Interviewer: The target is phosphoribosyl-ATP pyrophosphatase from Sinorhizobium medicae: MTEFTLSDLEKIVATRARAAPEESWTAKLVAAGQKKAAKKLGEEAVETVIAAIGDDRKNLVDESADLLYHLMVVLNIAAIPLQDVMSELARRTSQSGLQEKANRQNP

The starting nanobody, numbered sequentially along its chain, is: QVQLVESGGGLVQSGDSLRLSCTASGRTFDILLTGWYRQAPGKRRELVADISRLGSTDYADSVKGRFTISRDNTKDTVYLQMNSLKPEDTAVYYCNAVLKLGWEFYWGKGTQVTVSS

Computed backbone of the complex, before any changes:
């Protein structure tokens, strides 16, 4: 099975952003600008919260997918590569890993 | 799949009003955004107005203050109230829906609006 990654999604967003705005949701958001794209991201975040609170596992997966997609659109408009976000996450989780390792050596 | 059926178009005089309706069927729970586009002869299809699942609306500058988009979730229907119509509003009006999972556009067949001077 080929795994689908956030890097794959970034490429899809970049490709769709170049389409005609009347033919592509992504291109429509890009043409509308960052304020409107960010508003849509916020709406999807609200939908994700509602799904989480309602303990609706399938809907939470669906809303999380929409949230990630719209985040990638916002990053695309800002010309921020996904790699910058992943590098920051890696930095933060490396610090947590070192703390966890130190704790395990404490009998 | 989503199917979109428009109604309410016609021939009217400058200054008149019309109300367009777009009724959706099929996977309507998956609709992220519904809206109206229009295409005049020789022009590209352009956004008129749209409305999100949470009720947020957006309008083209050329129709702000004259057109109002609204939704009735009990009927899966979106309305475009068009007031103070001008000859420049003459176009085929298309209902459009964007579905969450595919993020691709679905279109109705269109309804003609003609505004005579």
């Amino acid at each position: 099975m080929t795994e689908f990654t956030l890097s794959d999604l970034e490429k899809i967003v970049a490709t769709r952003a170049r389409a005609a705005p009347e033919e592509s949701w992504t291109a429509k958001l890009v043409a509308a600008g960052q304020k409107k794209a960010a508003k849509k991201l916020g709406e999807e975040a609200v939908e994700t919260v509602i799904a989480a609170i309602g303990d609706d596992r399938k809907n939470l997966v669906d809303e999380s997918a929409d949230l990630l997609y719209h985040l990638m659109v916002v990053l695309n408009i800002a010309a921020i590569p996904l790699q910058d976000v992943m590098s920051e996450l890696a930095r933060r989780t490396s610090q947590s890993g070192l703390q966890e390792k130190a704790n395990r050596q404490n009998p | 799949q989503v199917q979109l059926v428009e109604s309410g178009g016609g021939l009217v005089q400058s200054g008149d009003s019309l109300r367009l309706s777009c009724t959706a069927s099929g996977r309507t729970f998956d609709i992220l955004l519904t809206g109206w586009y229009r295409q005049a002869p020789g022009k590209r299809r352009e956004l008129v107005a749209d409305i999100s699942r949470l009720g947020s609306t957006d309008y083209a500058d050329s129709v702000k203050g004259r057109f109002t988009i609204s939704r009735d979730n009990t009927k899966d229907t979106v309305y475009l109230q068009m007031n103070s119509l001008k000859p420049e509003d003459t176009a085929v009006y298309y209902c459009n829906a964007v579905l969450k999972l595919g993020w691709e556009f679905y279109w109705g067949k269109g309804t003609q609006v003609t505004v005579s001077s």

Designer: All structures and binding outcomes here come from computation, and none is an experimental measurement.

Interviewer: The first trial makes Asp50→Gly + Ser52→Asp + Asp58→Tyr in the nanobody's CDR2. What happens?

Designer: Predicted affinity is lower. Originally, Asp50 and Asp58 form salt bridges with the target's Lys28 and Lys36, and Ser52 hydrogen-bonds to its Glu43. The variant cannot be placed reliably, but removing acids beside lysines and adding one beside a glutamate plausibly mismatches the charges.

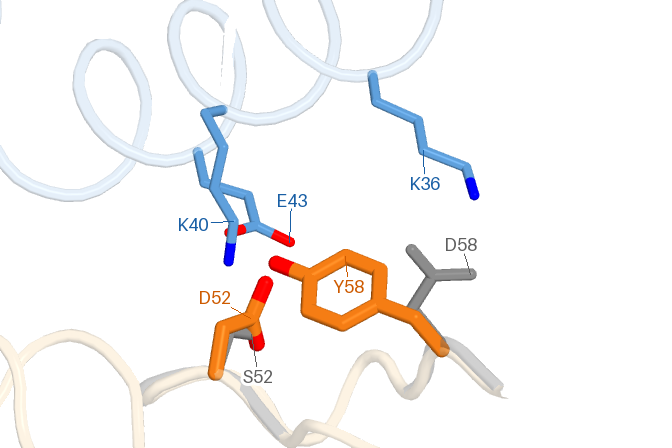
Asp58→Tyr and Ser52→Asp, overlaid on the earlier pose near target Lys36, Lys40 and Glu43, with old side chains gray, new ones orange and target residues blue. Dashes in these pictures mark polar contacts in a single prediction; only those that persist from model to model count as bonds in the text.

Interviewer: What about Gly102→Asp, in CDR3 of the starting design?

Designer: It is predicted to boost binding, and is kept. Glycine makes no lasting contact, whereas Asp102 has a backbone hydrogen bond to the target's Arg16. Contacts shift elsewhere too, so the loop's positioning may matter more than the new charge.

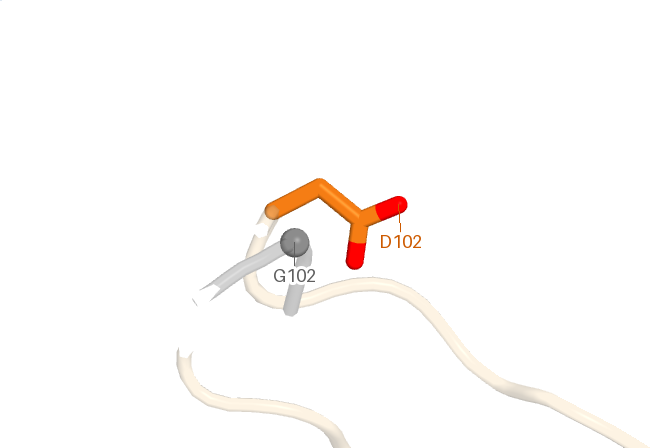
Gly102→Asp, with no target residue near enough to draw.

Interviewer: And its neighbor, Leu101→Arg?

Designer: Predicted affinity is higher than for the best design so far, so arginine stays. Neither side chain touches the target consistently in this comparison, leaving the gain unexplained by contacts.

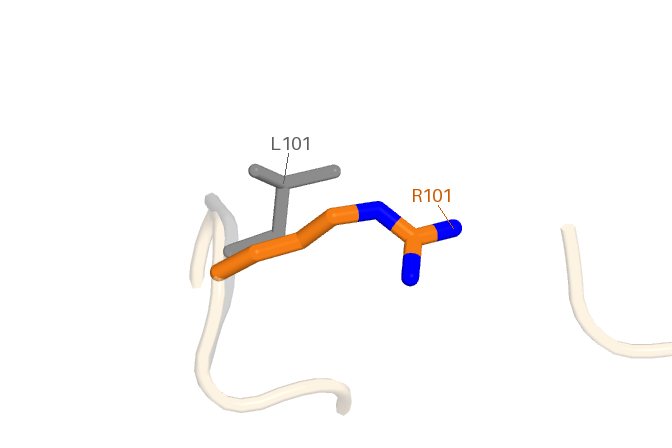
Leu101→Arg, with no target residue within drawing range.

Interviewer: How does Ser52→Tyr + Trp103→Tyr fare?

Designer: The modelled interface deteriorates sharply. Tyr52 trades serine's hydrogen bond to target Glu43 for one to Glu44, and lies against Trp25, Lys40 and Glu43. In CDR3, Tyr103 retains tryptophan's contacts with target Asp66 and Tyr69, loses Ala65 and gains Trp25. Meanwhile, the nanobody's Arg53 and Glu104 lose salt bridges to target Glu47 and Arg16. The new rings may displace the loops.

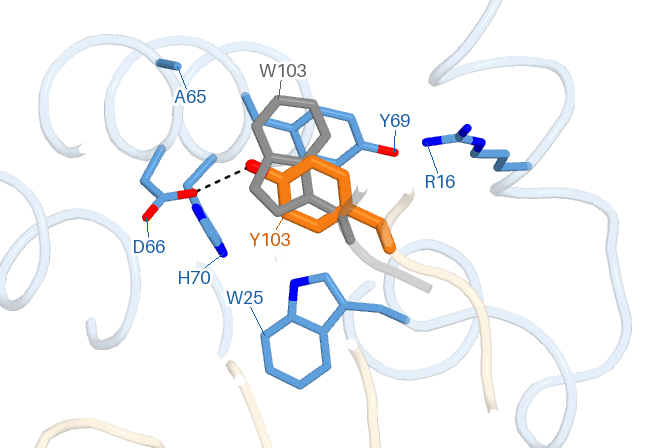
Trp103→Tyr among target Trp25, Ala65, Asp66 and Tyr69.

Interviewer: What does Leu33→Glu + Thr34→Ile do in CDR1?

Designer: It gives a better predicted binder, and both mutations carry forward. Glu33 preserves leucine's contact with target Trp25 and adds salt bridges to Lys28, Lys36 and Lys40. Position 34 has no stable contact either way. An acid among lysines is the likely explanation, though it isn't tested separately.

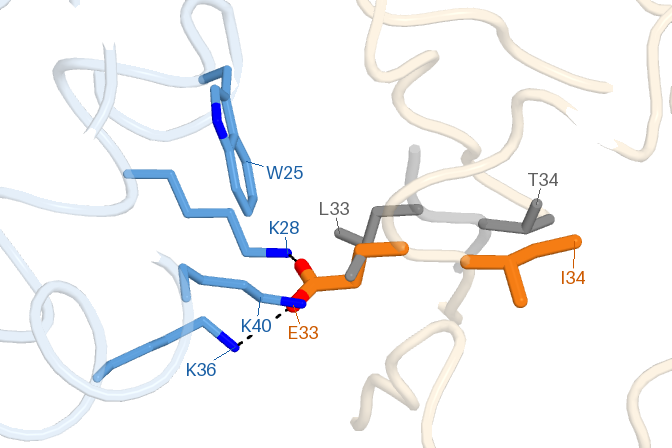
Leu33→Glu + Thr34→Ile, with target Trp25, Lys28, Lys36 and Lys40.

Interviewer: Then Asp30→Ser + Leu32→Met + Asp58→Phe?

Designer: The modelled interface improves, making this the best design so far. Position 30 stays out of steady contact. Met32 touches target Trp25, as leucine does, and also reaches Lys40. Phe58 exchanges a salt bridge with target Lys36 for packing against Ala32 and Lys36, whose long hydrocarbon stem can suit a ring. The nanobody's Arg101 also gains a salt bridge to target Asp66. No single mutation can take the credit.

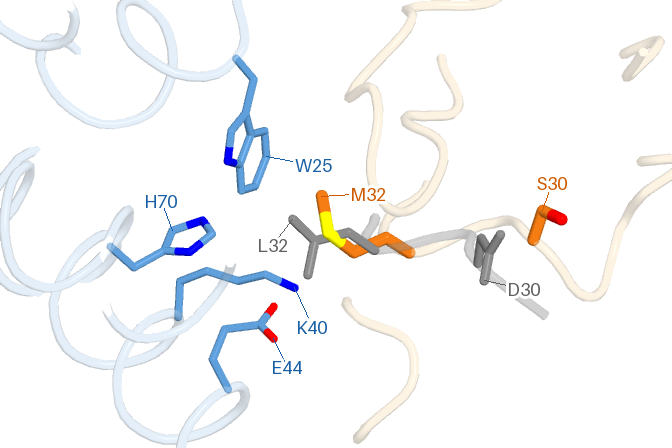
Leu32→Met and Asp30→Ser, with target Trp25, Lys40, Glu44 and His70.

Interviewer: What comes of Thr57→Tyr + Val98→Phe?

Designer: Predicted affinity is much lower. Position 57 in CDR2 only grazes target Lys39, and position 98 in CDR3 rests against Trp25, both before and after. However, the nanobody's Arg101 loses target Asp66, and its Trp103 loses His70. The added bulk may push CDR3 out of place.

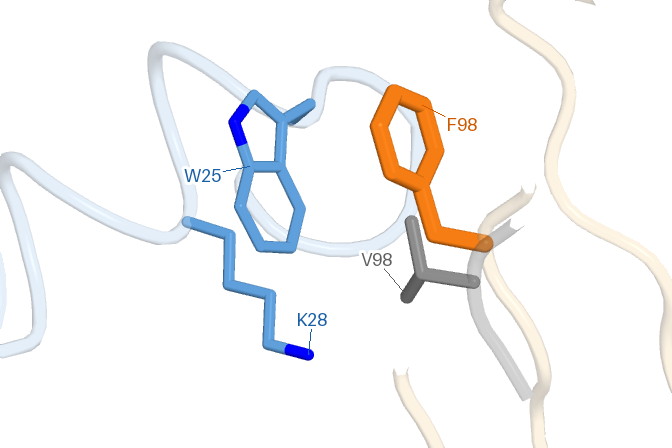
Val98→Phe beside target Trp25 and Lys28.

Interviewer: And Phe29→Ser + Glu104→Gln?

Designer: Predicted affinity is essentially unchanged, and the pair isn't kept. Neither position, in CDR1 and CDR3 respectively, holds a steady contact before or after.

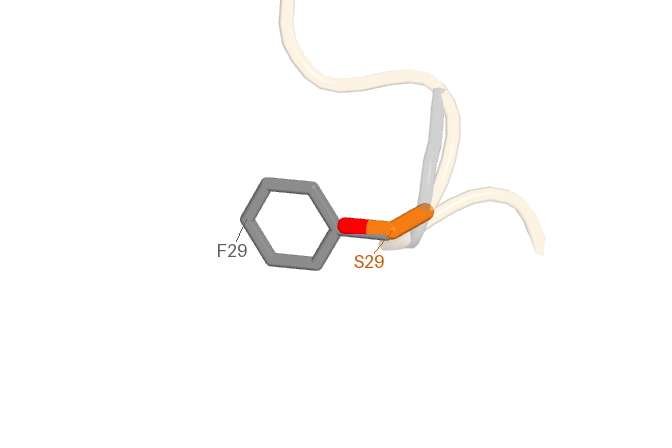
Phe29→Ser, with no target residue close enough to show.

Interviewer: What if the pair is Phe29→Ser + Asp102→Leu?

Designer: That is a better predicted binder, and becomes the best design so far. Neither position engages the target consistently, Asp102's bond to target Arg16 having already disappeared, so contacts don't explain it. The previous trial hints that Leu102 matters more than Ser29, without proving it.

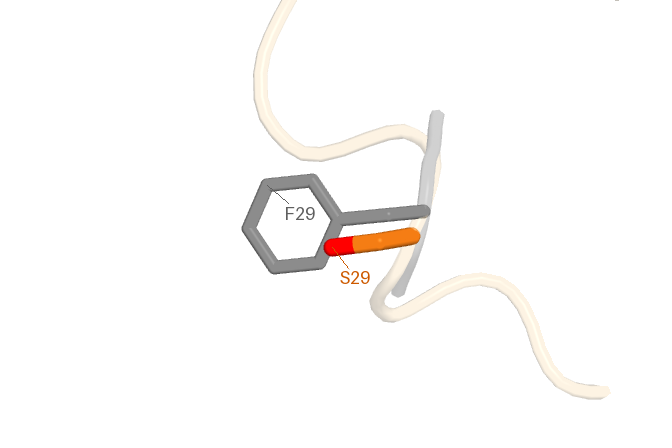
Phe29→Ser, drawn without target residues because none is near.

Interviewer: How about Glu33→Ala + Leu54→Gly + Trp103→Leu?

Designer: It is predicted to diminish binding greatly, and no dependable pose emerges. Shrinking these side chains removes the acid that pairs with target Lys28 and Lys36, the CDR2 leucine against Glu43, and the ring against Trp25, Tyr69 and His70. Any of those losses could contribute.

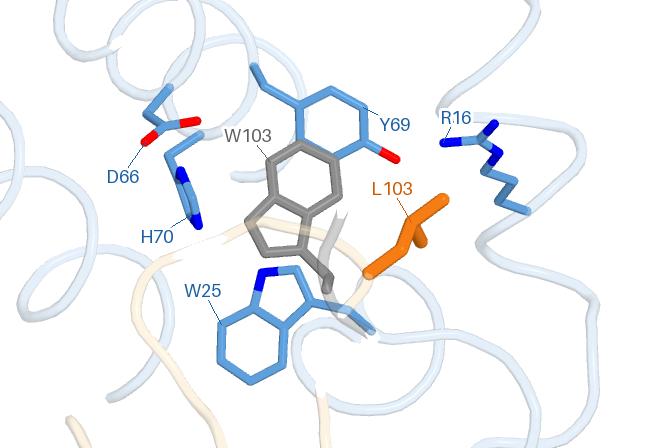
Trp103→Leu, with target Trp25, Asp66, Tyr69 and His70.

Interviewer: What happens with Glu33→Leu + Ser52→Tyr + Phe58→Leu?

Designer: The result is a far poorer predicted binder. Leu33 touches target Trp25 and Lys28 but cannot form glutamate's salt bridges. Tyr52 gives up the hydrogen bond to target Glu43 and leans on Trp25 and Lys36, while Leu58 keeps Lys36 but loses Ala32. The nanobody's Asp50 also loses its bridge to Lys36, so weaker charge pairing is one plausible cause.

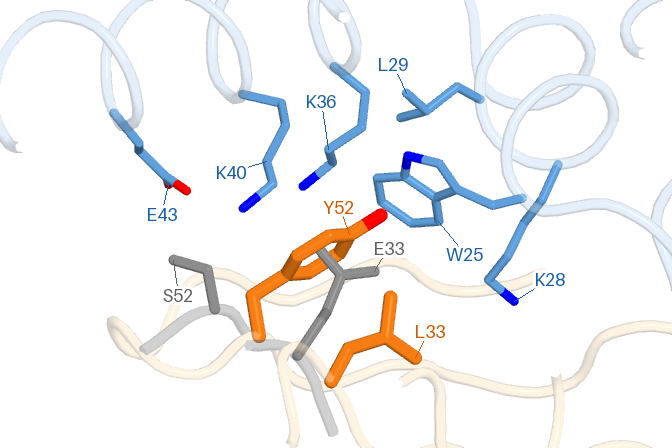
Glu33→Leu and Ser52→Tyr, with target Trp25, Lys28, Lys36 and Glu43.

Interviewer: And Asp50→Asn alone?

Designer: Predicted affinity is far lower, with no trustworthy placement of the nanobody. Asp50 bridges to target Lys28 and Lys36. Asparagine is nearly the same size but neutral, which suggests the charge itself matters. That also fits the earlier trial with glycine here.

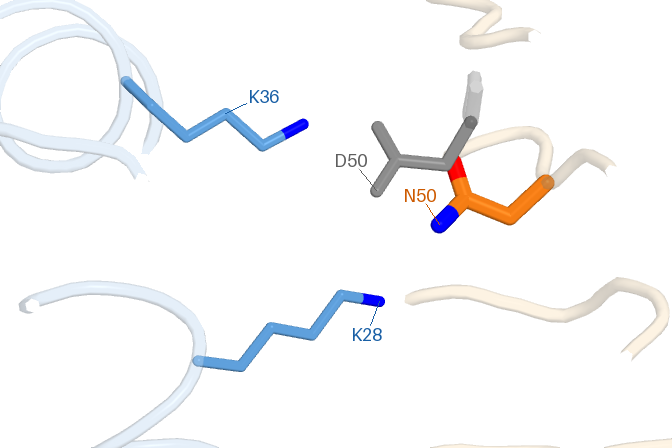
Asp50→Asn near target Lys28 and Lys36.

Interviewer: What does Phe58→Gln + Trp103→Arg give?

Designer: The modelled interface deteriorates badly. Gln58 merely brushes target Ala32 and Lys36, where phenylalanine rests against them. Arg103 keeps target Trp25 and Tyr69 and bridges to Asp66, but loses His70 and approaches the positively charged Arg16. The nanobody's Arg101 loses its bonds to target Asn59, Glu63 and Asp66. The new salt bridge apparently cannot offset all that.

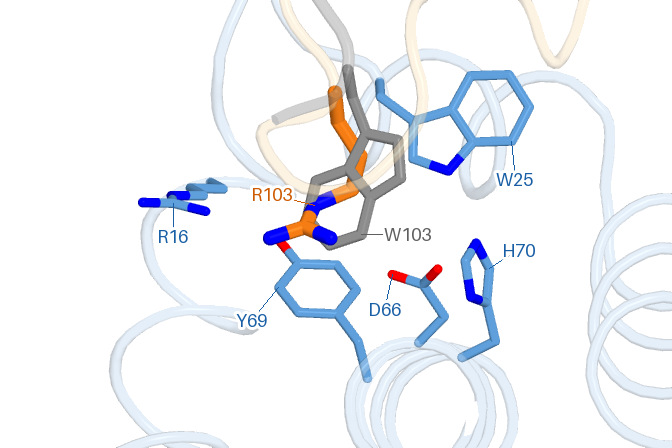
Trp103→Arg, with target Arg16, Trp25, Asp66, Tyr69 and His70.

Interviewer: How does Phe58→Ile + Phe105→Trp do?

Designer: Predicted affinity is much lower, and the pose is unresolved. Phe58 had lain against target Ala32 and Lys36, and CDR3's Phe105 along Glu22, Glu23, Ser24 and Trp25. Both replacements are hydrophobic, so shape or size may be the problem at either site.

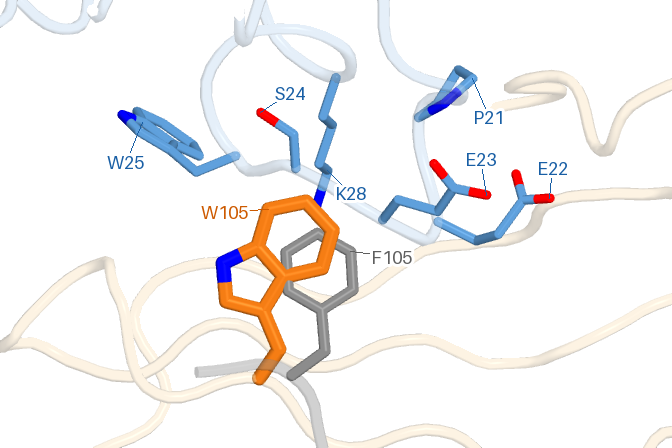
Phe105→Trp beside the target stretch from Pro21 to Trp25.

Interviewer: And Ser52→Ala + Phe58→Asp?

Designer: This is predicted to diminish binding substantially. Ala52 lacks the hydroxyl that bonds to target Glu43. Asp58 restores the original salt bridge to target Lys36 but gives up the ring's packing there and at Ala32. The nanobody's Arg101 again loses its polar bonds to target Asn59, Glu63 and Asp66.

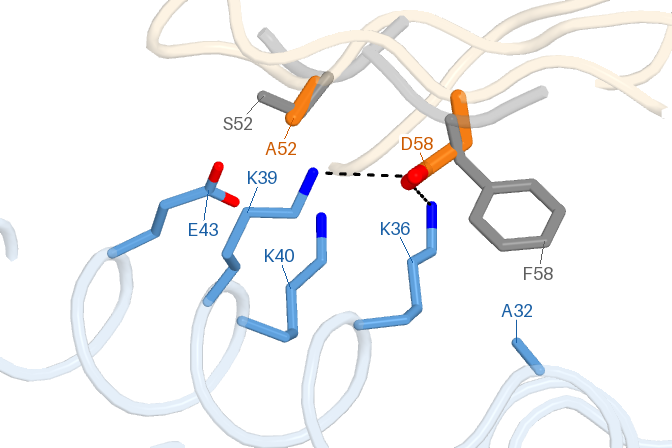
Phe58→Asp and Ser52→Ala, with target Ala32, Lys36, Lys40 and Glu43.

Interviewer: What about Ser56→Trp + Phe105→Tyr?

Designer: It is a poorer predicted binder. In CDR2, Trp56 sits against target Lys39 and Glu43, which serine only skims. Tyr105 keeps phenylalanine's contacts and adds hydrogen bonds to the target backbone at Pro21 and Ser24. These contacts don't account for the decline.

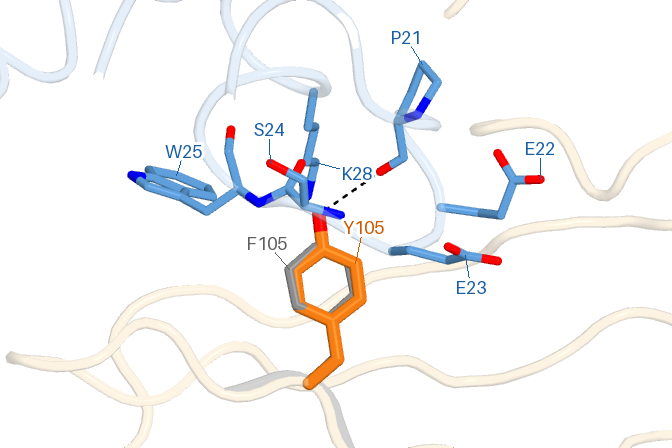
Phe105→Tyr, with target Pro21, Glu22, Glu23, Ser24 and Trp25.

Interviewer: Which design is best overall?

Designer: The one carrying Phe29→Ser + Asp30→Ser + Leu32→Met + Leu33→Glu + Thr34→Ile + Asp58→Phe + Leu101→Arg + Gly102→Leu. Its predicted affinity is far higher than the start's, and its interface is modelled with confidence.

Its sequence is: QVQLVESGGGLVQSGDSLRLSCTASGRTSSIMEIGWYRQAPGKRRELVADISRLGSTFYADSVKGRFTISRDNTKDTVYLQMNSLKPEDTAVYYCNAVLKRLWEFYWGKGTQVTVSS

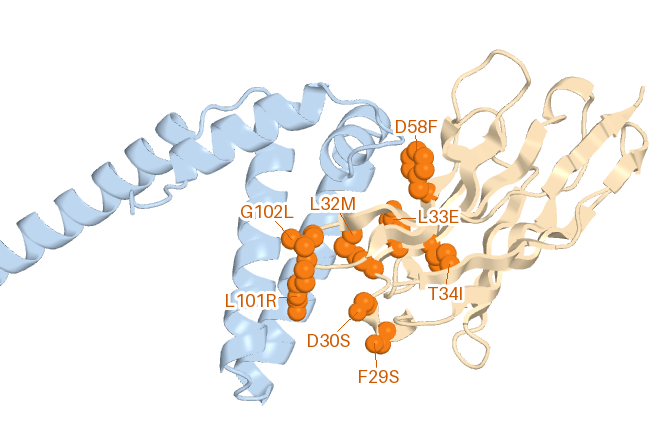
The whole final complex, with the target pale blue, the nanobody pale orange and side chains differing from the start as orange spheres.

Interviewer: So what does this target want from a binder?

Designer: The predictions favor matched charges around a hydrophobic center. The target's helical Lys28 and Lys36 take acids at nanobody positions 33 and 50, with the clearest evidence for Asp50. Its Asp62, Glu63 and Asp66 pair with the nanobody's Arg101, and its Glu47 with Arg53.

Target Trp25 gathers the nanobody's Met32, Glu33, Val98, Trp103 and Phe105. Trp103 extends to target Tyr69 and His70, and Phe105 covers the loop from Glu22 to Ser24. In CDR2, the predictions favor a small hydroxyl at 52 for target Glu43, and phenylalanine at 58 against Ala32 and Lys36.

They disfavor neutralizing Asp50. Combinations that replace Glu33, Ser52, Phe58, Trp103 or Phe105, or enlarge Val98, also fare worse, although individual blame is uncertain. Extra contacts alone do not ensure higher predicted affinity, especially when existing charge pairs are lost.